How do you grip a protein surface where greasy and polar chemistry sit side by side? This site, on an ABC transporter ATP-binding protein from Gammaproteobacteria, mixes tryptophans and aliphatic side chains with hydroxyls, amides and an arginine. A binder has to cover the nonpolar parts without burying polar groups unpartnered. The binder here is a nanobody, numbered sequentially rather than by an antibody scheme. All the structures and binding effects below are computed, not measured.

Target sequence: MKKIINHTLLMFLLFVSKSSFAADTYISGKLVDITSVQQGLLIRIEGYQVPTTCPNPHNWGWMLIPEENKTMISVALAMWTQGKTNATIYTSGTKSGFCQVEQYDPHH

Starting nanobody: QVQLQESGGGLVQAGGSLRLSCVASGRSISTDANVWFRQAPGKERKFVAAILNGSPSYAESVKGRFTISRDNAKNTVHLQMNSLKPEDTAVYYCHSEDLNTDAEYWGKGTQVTVSS

This is the structural model for those sequences.
Amino acid sequence: MKKIINHTLLMFLLFVSKSSFAADTYISGKLVDITSVQQGLLIRIEGYQVPTTCPNPHNWGWMLIPEENKTMISVALAMWTQGKTNATIYTSGTKSGFCQVEQYDPHH
Amino acid sequence: QVQLQESGGGLVQAGGSLRLSCVASGRSISTDANVWFRQAPGKERKFVAAILNGSPSYAESVKGRFTISRDNAKNTVHLQMNSLKPEDTAVYYCHSEDLNTDAEYWGKGTQVTVSS
Repeated sequence: MKKIINHTLLMFLLFVSKSSFAADTYISGKLVDITSVQQGLLIRIEGYQVPTTCPNPHNWGWMLIPEENKTMISVALAMWTQGKTNATIYTSGTKSGFCQVEQYDPHH
Repeated sequence: QVQLQESGGGLVQAGGSLRLSCVASGRSISTDANVWFRQAPGKERKFVAAILNGSPSYAESVKGRFTISRDNAKNTVHLQMNSLKPEDTAVYYCHSEDLNTDAEYWGKGTQVTVSS
């Protein structure tokens, strides 16, 4: 037990480090869908994944850029219309049951 | 008085097809998230399919076999179920989520039974 715990502790420390990364508030991917609602712009990436800290009801993958964040919505739409949809999406909290986008960081 | 009324359930042989309909009255559902759930006796209610502004989502177990659609003119959501399996046997519930008010509406359910 104790010696297994020592090897398990090393593996556990490595897993704990990876588990700490599993609590990330961001995800990178390619936007595949957008749609608007009164609360803002809904976006989702290929695979319909969200950051591990986010709710993902029905695995549908929607994340919300709130309506008041007009600059971020404009950046997402500008990149969307150009087909430049790879991005890292940072989230904080929820709004209307969706994970709320804090930063949209396009990669091109 | 908002009501959701499911229809189209019944008994079908494995490999068969059914088309469920959910007619809403008392409000428009066109801006809602419309969802089908199913529940087998003694089991948790499970997500089947959702549609939001024409964008569908499916549970992995039904992808490629089921198709959700919405007819806004008729205020109706459909679930086309093909290649039915015995494990699809459940009560199917229509659900509508008003994203603006957080209100949720449920139908009474329709039984789908798939025999071997």

In the starting model, CDR2 lies against the target's Thr35, Leu42, Arg44, Trp60 and Trp62, while CDR3 reaches its Gln38, Gln39 and Phe98. The nanobody's framework residues Phe37 and Phe47 rest on target His58. Each candidate adds mutations to the running best and is compared with it.

We begin with A33R+S57Q. Ala33 in CDR1 and Ser57 in CDR2 both touch target Trp60, and the serine also hydrogen-bonds to target Arg44. Predicted binding is much weaker, and no reliable pose emerges. Both replacements are longer and may crowd the tryptophan, and Arg33 adds positive charge to a site that already has an arginine.

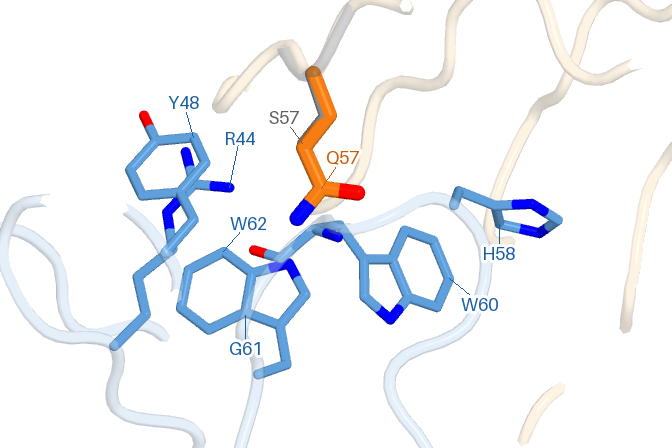
S57Q laid onto the earlier pose near target Arg44 and Trp60, with the old side chain gray, the new one orange and target residues blue. Only one of the repeated predictions is pictured each time, with dashes for its possible hydrogen bonds; only those that persist from model to model count as bonds in the text.

L52E+S57A changes CDR2's Leu52, which sits against target Leu42 and Trp62, along with the same serine. The result is a large predicted loss, with no dependable binding geometry. Glutamate would put a charge on a nonpolar patch, and alanine lacks a hydroxyl for target Arg44. Either could be responsible.

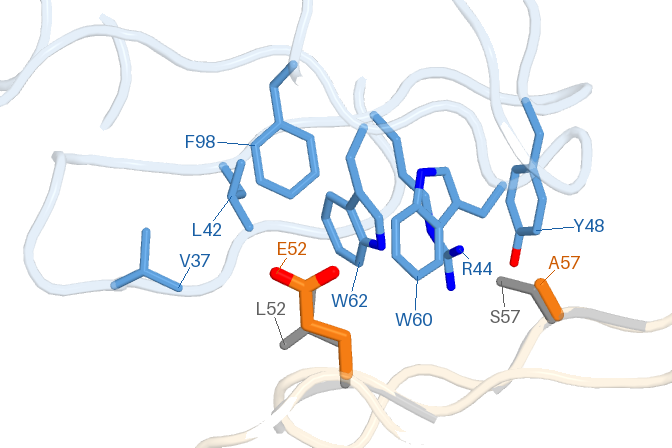
L52E+S57A overlaid on the earlier pose, among target Leu42, Arg44, Trp60 and Trp62.

In S55W+N100S, CDR2's Ser55 starts out against target Trp62, while CDR3's Asn100 touches target Gln38 and hydrogen-bonds to Gln39. Computed binding goes down sharply, and the nanobody's placement becomes uncertain. An indole may not fit at 55, and a serine at 100 may fall short of the glutamines.

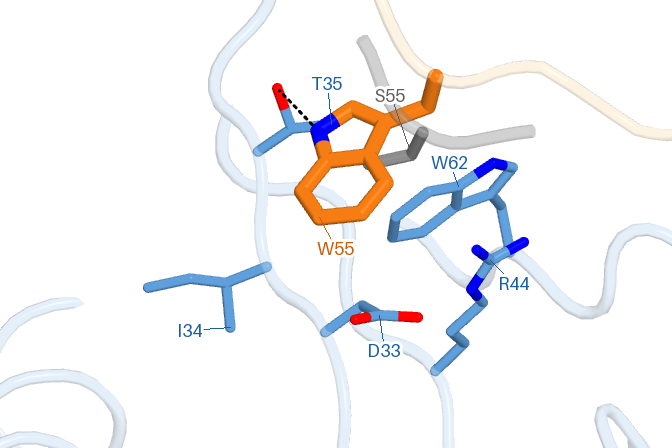
S55W beside target Asp33, Thr35 and Trp62.

A50V+N53D lies wholly in CDR2. Ala50 contacts target Trp60, and Asn53 hydrogen-bonds to target Thr35 and the backbone of Ser36. This candidate is expected to be a far weaker binder and has no trustworthy pose. Valine may be too bulky beside the tryptophan, while aspartate trades the amide's hydrogen-bond donor for a charge that is costly to bury.

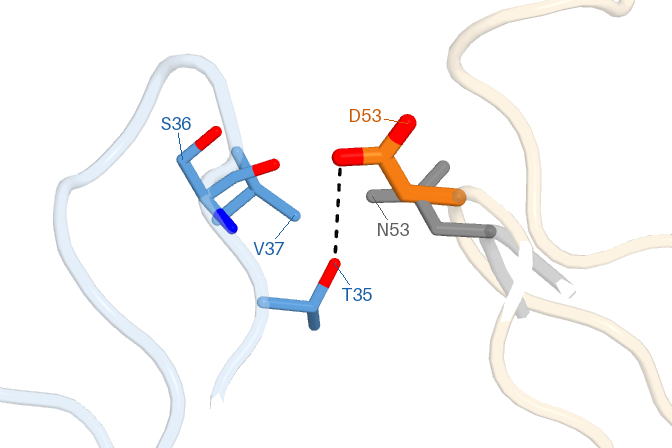
N53D next to target Thr35, Ser36 and Val37.

S55G+L99R removes the serine side chain at target Trp62 and replaces CDR3's Leu99, which leans on target Phe98 and makes a backbone hydrogen bond to target Gln39. It is predicted to bind much more weakly, without a well-defined complex. Arginine is probably a poor substitute for leucine's compact nonpolar shape, and glycine may loosen CDR2.

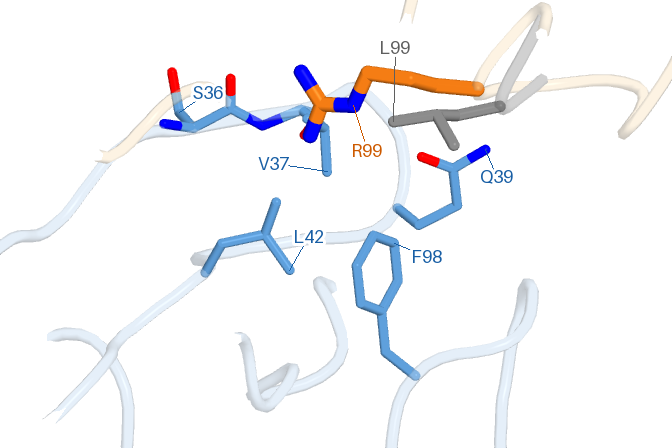
L99R placed on the earlier pose, near target Val37, Gln39 and Phe98.

L99S+N100S shortens the neighboring CDR3 residues that meet target Phe98, Gln38 and Gln39. Predicted binding falls steeply, and the model cannot settle on a pose. The serines plausibly leave this loop too little surface to hold on with.

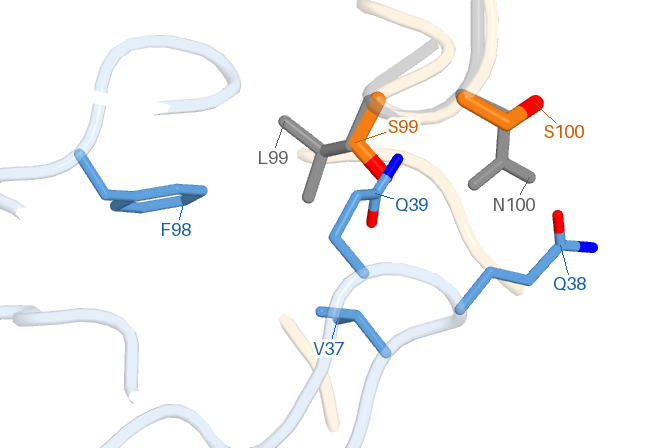
L99S+N100S superimposed on the earlier pose, with target Gln38, Gln39 and Phe98.

With V35Q+A50V, the residues replaced are CDR1's Val35, which only grazes target His58, and Ala50, against target Trp60. The predicted loss is large, and the docking is unresolved. Val50 has now appeared in two such candidates, which suggests limited room there, although it is never tested alone.

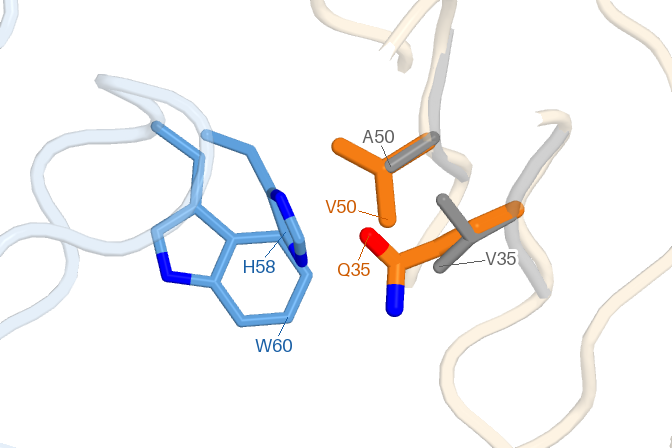
V35Q+A50V laid onto the earlier pose, by target His58 and Trp60.

L52F+S55T enlarges two CDR2 residues that share target Trp62, with Leu52 also touching target Leu42. Computed binding drops a long way, leaving no credible pose. The changes look conservative, but a rigid ring and an extra methyl could overfill the space around that tryptophan.

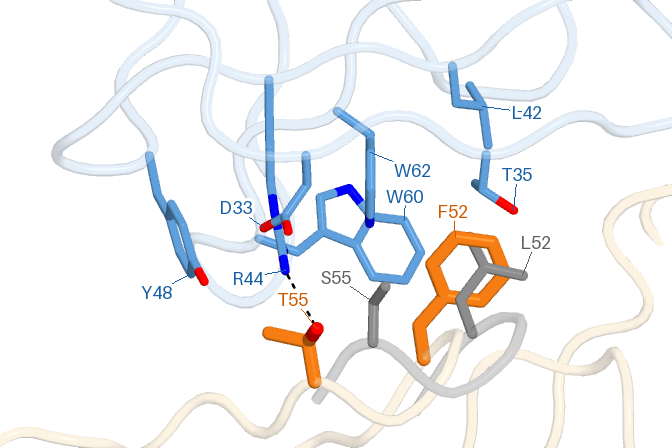
L52F+S55T with target Thr35, Leu42, Trp60 and Trp62.

A50P+L99I alters the alanine on target Trp60 and the leucine on target Phe98. Predicted binding is far weaker, and the arrangement of the complex is unclear. Proline removes a backbone NH and may distort the strand leading into CDR2. Isoleucine keeps the hydrophobicity but branches closer to the backbone, so it may fit differently.

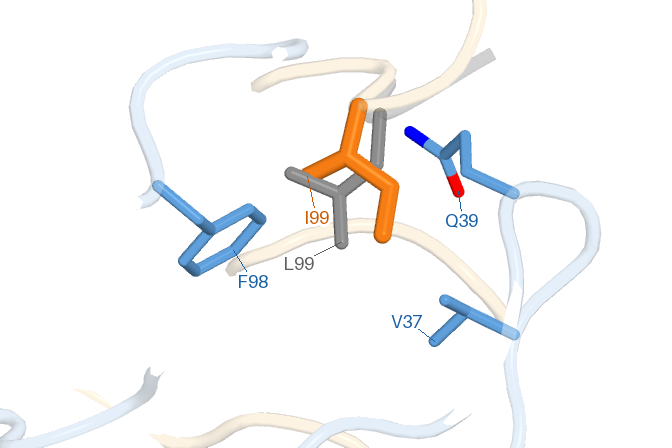
L99I near target Val37, Gln39 and Phe98.

T31D+G54A changes Thr31 in CDR1 and Gly54 in CDR2, neither of which has a consistent contact with the target. This candidate is predicted to bind more tightly and becomes the running best. Asp31 now hydrogen-bonds to target Gln38, whose amide is a natural partner for a carboxylate. Ala54 still makes no regular contact, though it might stiffen the loop, so the credit cannot be divided.

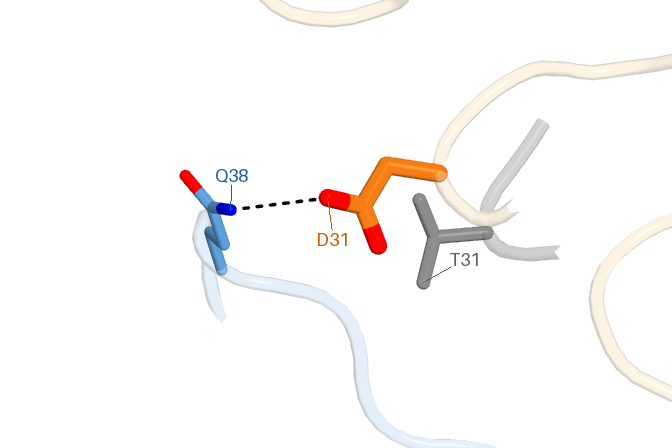
T31D beside target Gln38.

On that background comes L52F+S55Y, where Leu52 touches target Leu42 and Ser55 touches target Trp62. Computed binding goes down markedly. Phe52 spreads over target Thr35, Val37, Leu42 and Trp62, while Tyr55 meets target Asp33, Thr35 and Trp62 and hydrogen-bonds to the backbone of Ile34. New contacts appear elsewhere too, but Ala50 leaves target Trp60, and the hydrogen bonds from Ser57 to target Arg44 and from Asn53 to target Ser36 disappear. The rings seem to buy their contacts by shifting CDR2 out of place.

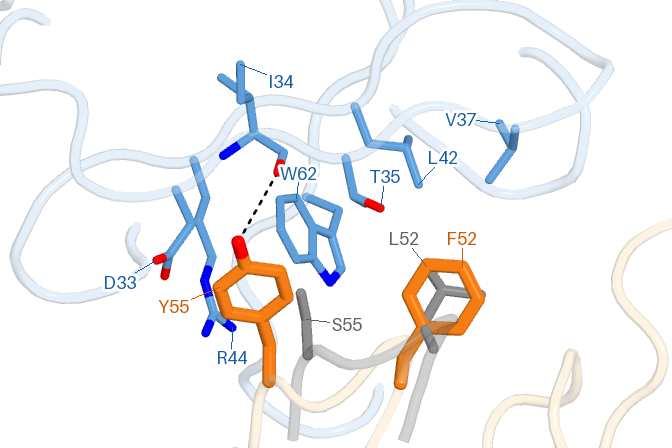
L52F+S55Y among target Ile34, Thr35, Val37, Leu42 and Trp62.

N53G+D102E removes the asparagine that hydrogen-bonds to target Thr35 and Ser36, and lengthens a CDR3 aspartate that just brushes target Ser96. The predicted gain is large, and both mutations join the running best. Gly53 and Glu102 make only glancing contacts, and Ala33 loses touch with target Trp60. However, Ala54 gains a backbone hydrogen bond to target Thr35, while Ser55 settles against that threonine and hydrogen-bonds to target Asp33. Glycine may let the loop lie closer to the target's strand, although Glu102 could also contribute.

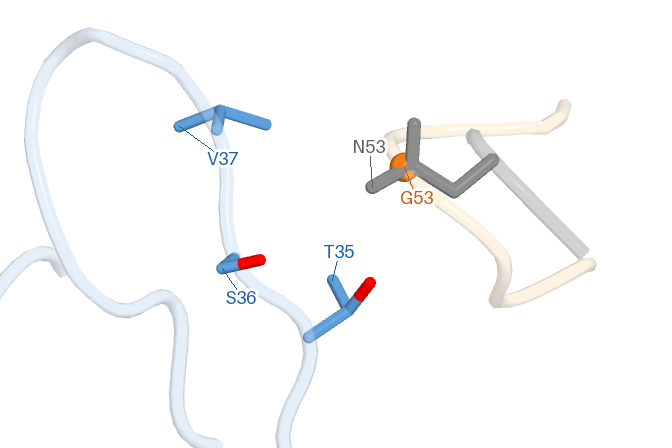
N53G alongside target Thr35, Ser36 and Val37.

For L52V+S57T, the leucine now contacts target Leu42, Trp60 and Phe98, and the serine still hydrogen-bonds to target Arg44. Predicted binding is stronger, so this pair is carried forward as well. Val52 sits against target Leu42, Trp60 and Trp62, and Thr57 keeps the arginine bond while adding contact with Trp60. Ala33 returns to that tryptophan, though Ser55 loses its bond to target Asp33. The likely benefit is a snugger fit around the tryptophans that preserves the hydroxyl at 57.

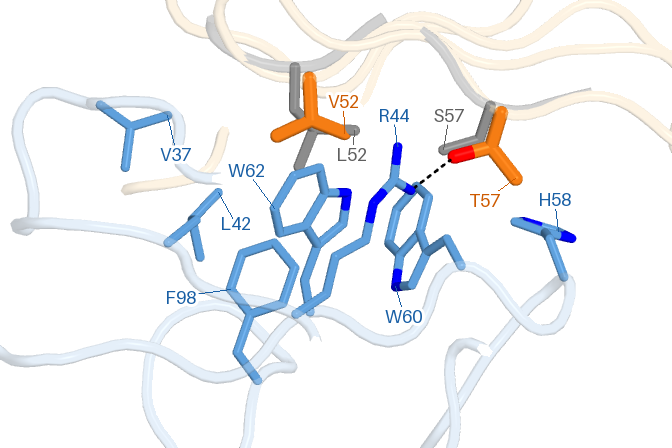
L52V+S57T with target Leu42, Arg44, Trp60 and Trp62.

S55Q+L99T replaces a serine resting on target Thr35 and Trp62, and a leucine that now lies against target Val37, Ser96 and Phe98, with a backbone hydrogen bond to Ser96. The candidate is expected to be a much weaker binder, and its pose is indeterminate. Glutamine may be too long for the close-lying loop, and threonine offers less nonpolar surface than leucine.

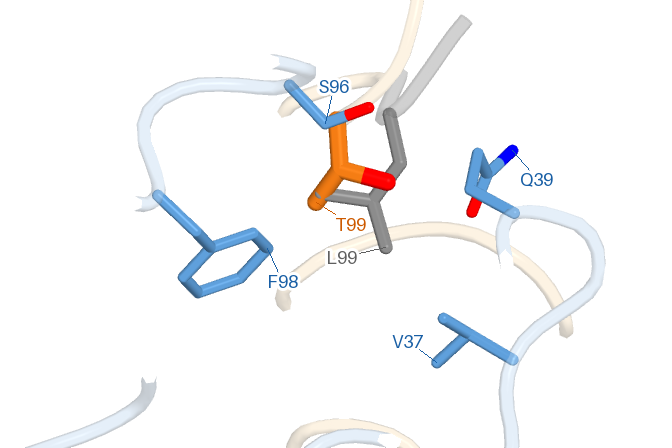
L99T overlaid on the earlier pose, near target Val37, Ser96 and Phe98.

A50L+L99Y puts larger side chains in place of the alanine at target Trp60 and that same leucine. A large predicted loss follows. Leu50 touches target His58 as well as Trp60. Tyr99 meets target Gln39, Ser96 and Phe98, but the Val37 contact and the backbone bond to Ser96 are gone. The tyrosine may unseat CDR3, or the leucine may act as a wedge.

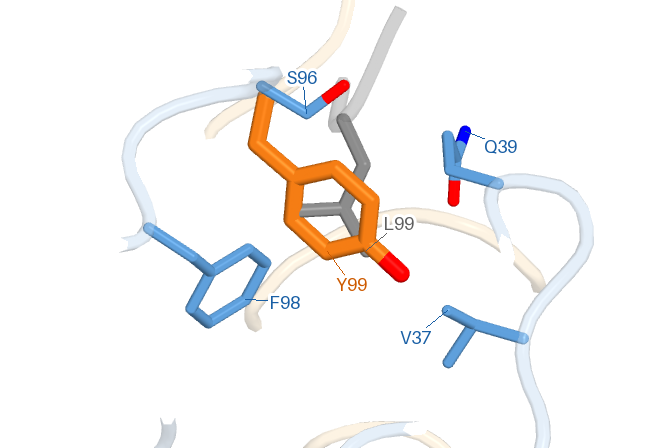
L99Y among target Val37, Gln39, Ser96 and Phe98.

V52P+P56A changes the valine against target Leu42, Trp60 and Trp62, and the CDR2 proline whose backbone hydrogen-bonds to target Arg44. Computed binding goes down substantially. Pro52 and Ala56 keep the same partners, so the contacts do not explain the result. Moving the proline may change the loop's preferred shape.

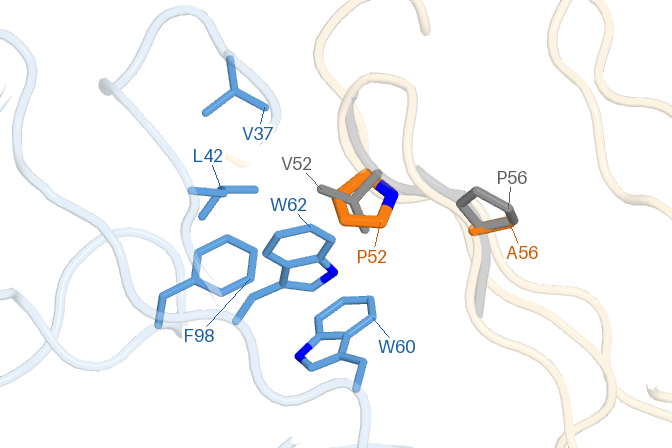
V52P+P56A with target Leu42, Trp60 and Trp62.

T57I+L99P replaces the threonine that engages target Arg44 and Trp60, plus the leucine at target Val37, Ser96 and Phe98. It is predicted to bind far more weakly, with no convincing pose. Isoleucine has no hydroxyl to offer the arginine, and proline would restrict the CDR3 backbone where it meets the target.

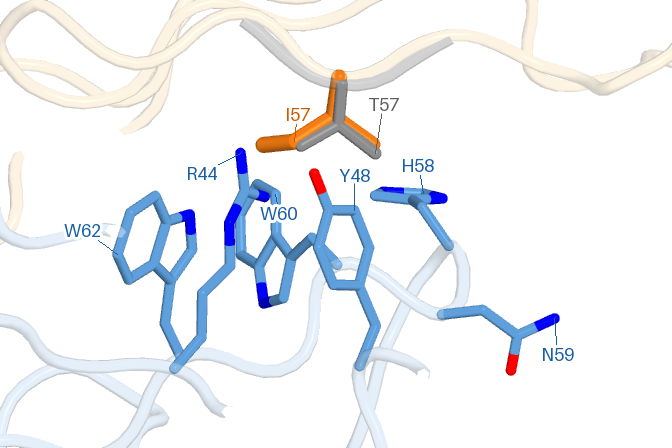
T57I placed on the earlier pose, near target Arg44, Tyr48 and Trp60.

G53K+L99G adds a long side chain where glycine skims target Thr35, Ser36 and Val37, and strips away the leucine on target Val37 and Phe98. Predicted binding is much weaker, and no clear complex emerges. Lysine probably obstructs the close approach of CDR2, while glycine would leave a gap in the nonpolar packing.

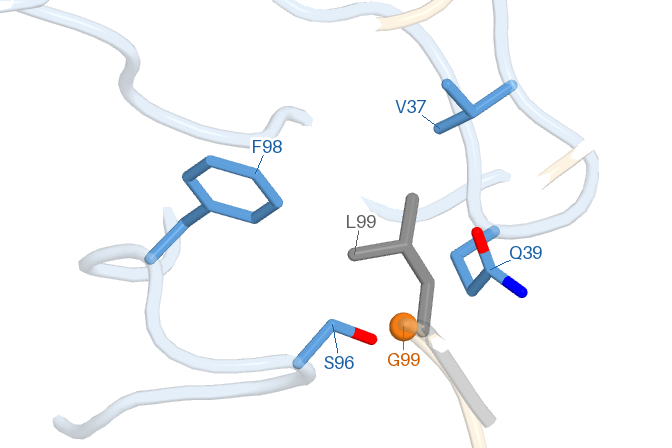
L99G superimposed on the earlier pose, with target Val37, Ser96 and Phe98.

The best design overall carries T31D+L52V+N53G+G54A+S57T+D102E. Its interface is modelled with confidence, and it is predicted to bind much more tightly than the starting nanobody.

Final nanobody: QVQLQESGGGLVQAGGSLRLSCVASGRSISDDANVWFRQAPGKERKFVAAIVGASPTYAESVKGRFTISRDNAKNTVHLQMNSLKPEDTAVYYCHSEDLNTEAEYWGKGTQVTVSS

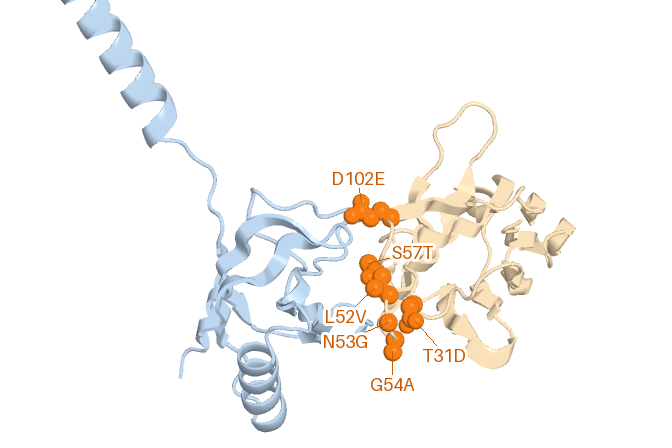
The whole final complex, with the target pale blue, the nanobody pale orange and side chains that differ from the start as orange spheres.

For this target, the predictions favor a compact, close-fitting CDR2, though every mutation comes paired with another and single-position preferences remain inferences. The target's Trp60, Trp62 and Leu42 suit modest nonpolar side chains, supplied by the nanobody's Ala33, Ala50 and Val52. Target Arg44 is served by a small hydroxyl residue at 57 and the backbone of Pro56. Gly53, Ala54 and Ser55 appear to let the loop lie against target Thr35.

Beyond CDR2, the favored designs keep Leu99 on target Val37, Ser96 and Phe98, since every candidate that replaces it shows a large predicted loss. Asp31 and Asn100 provide polar partners beside target Gln38 and Gln39, Glu102 rests on target Ser96, and Phe37 and Phe47 cover target His58. The predictions argue against extra bulk at 50 or 55, aromatic rings at 52, charge at 52 or 53, new prolines in the contact loops, and losing the hydroxyl at 57.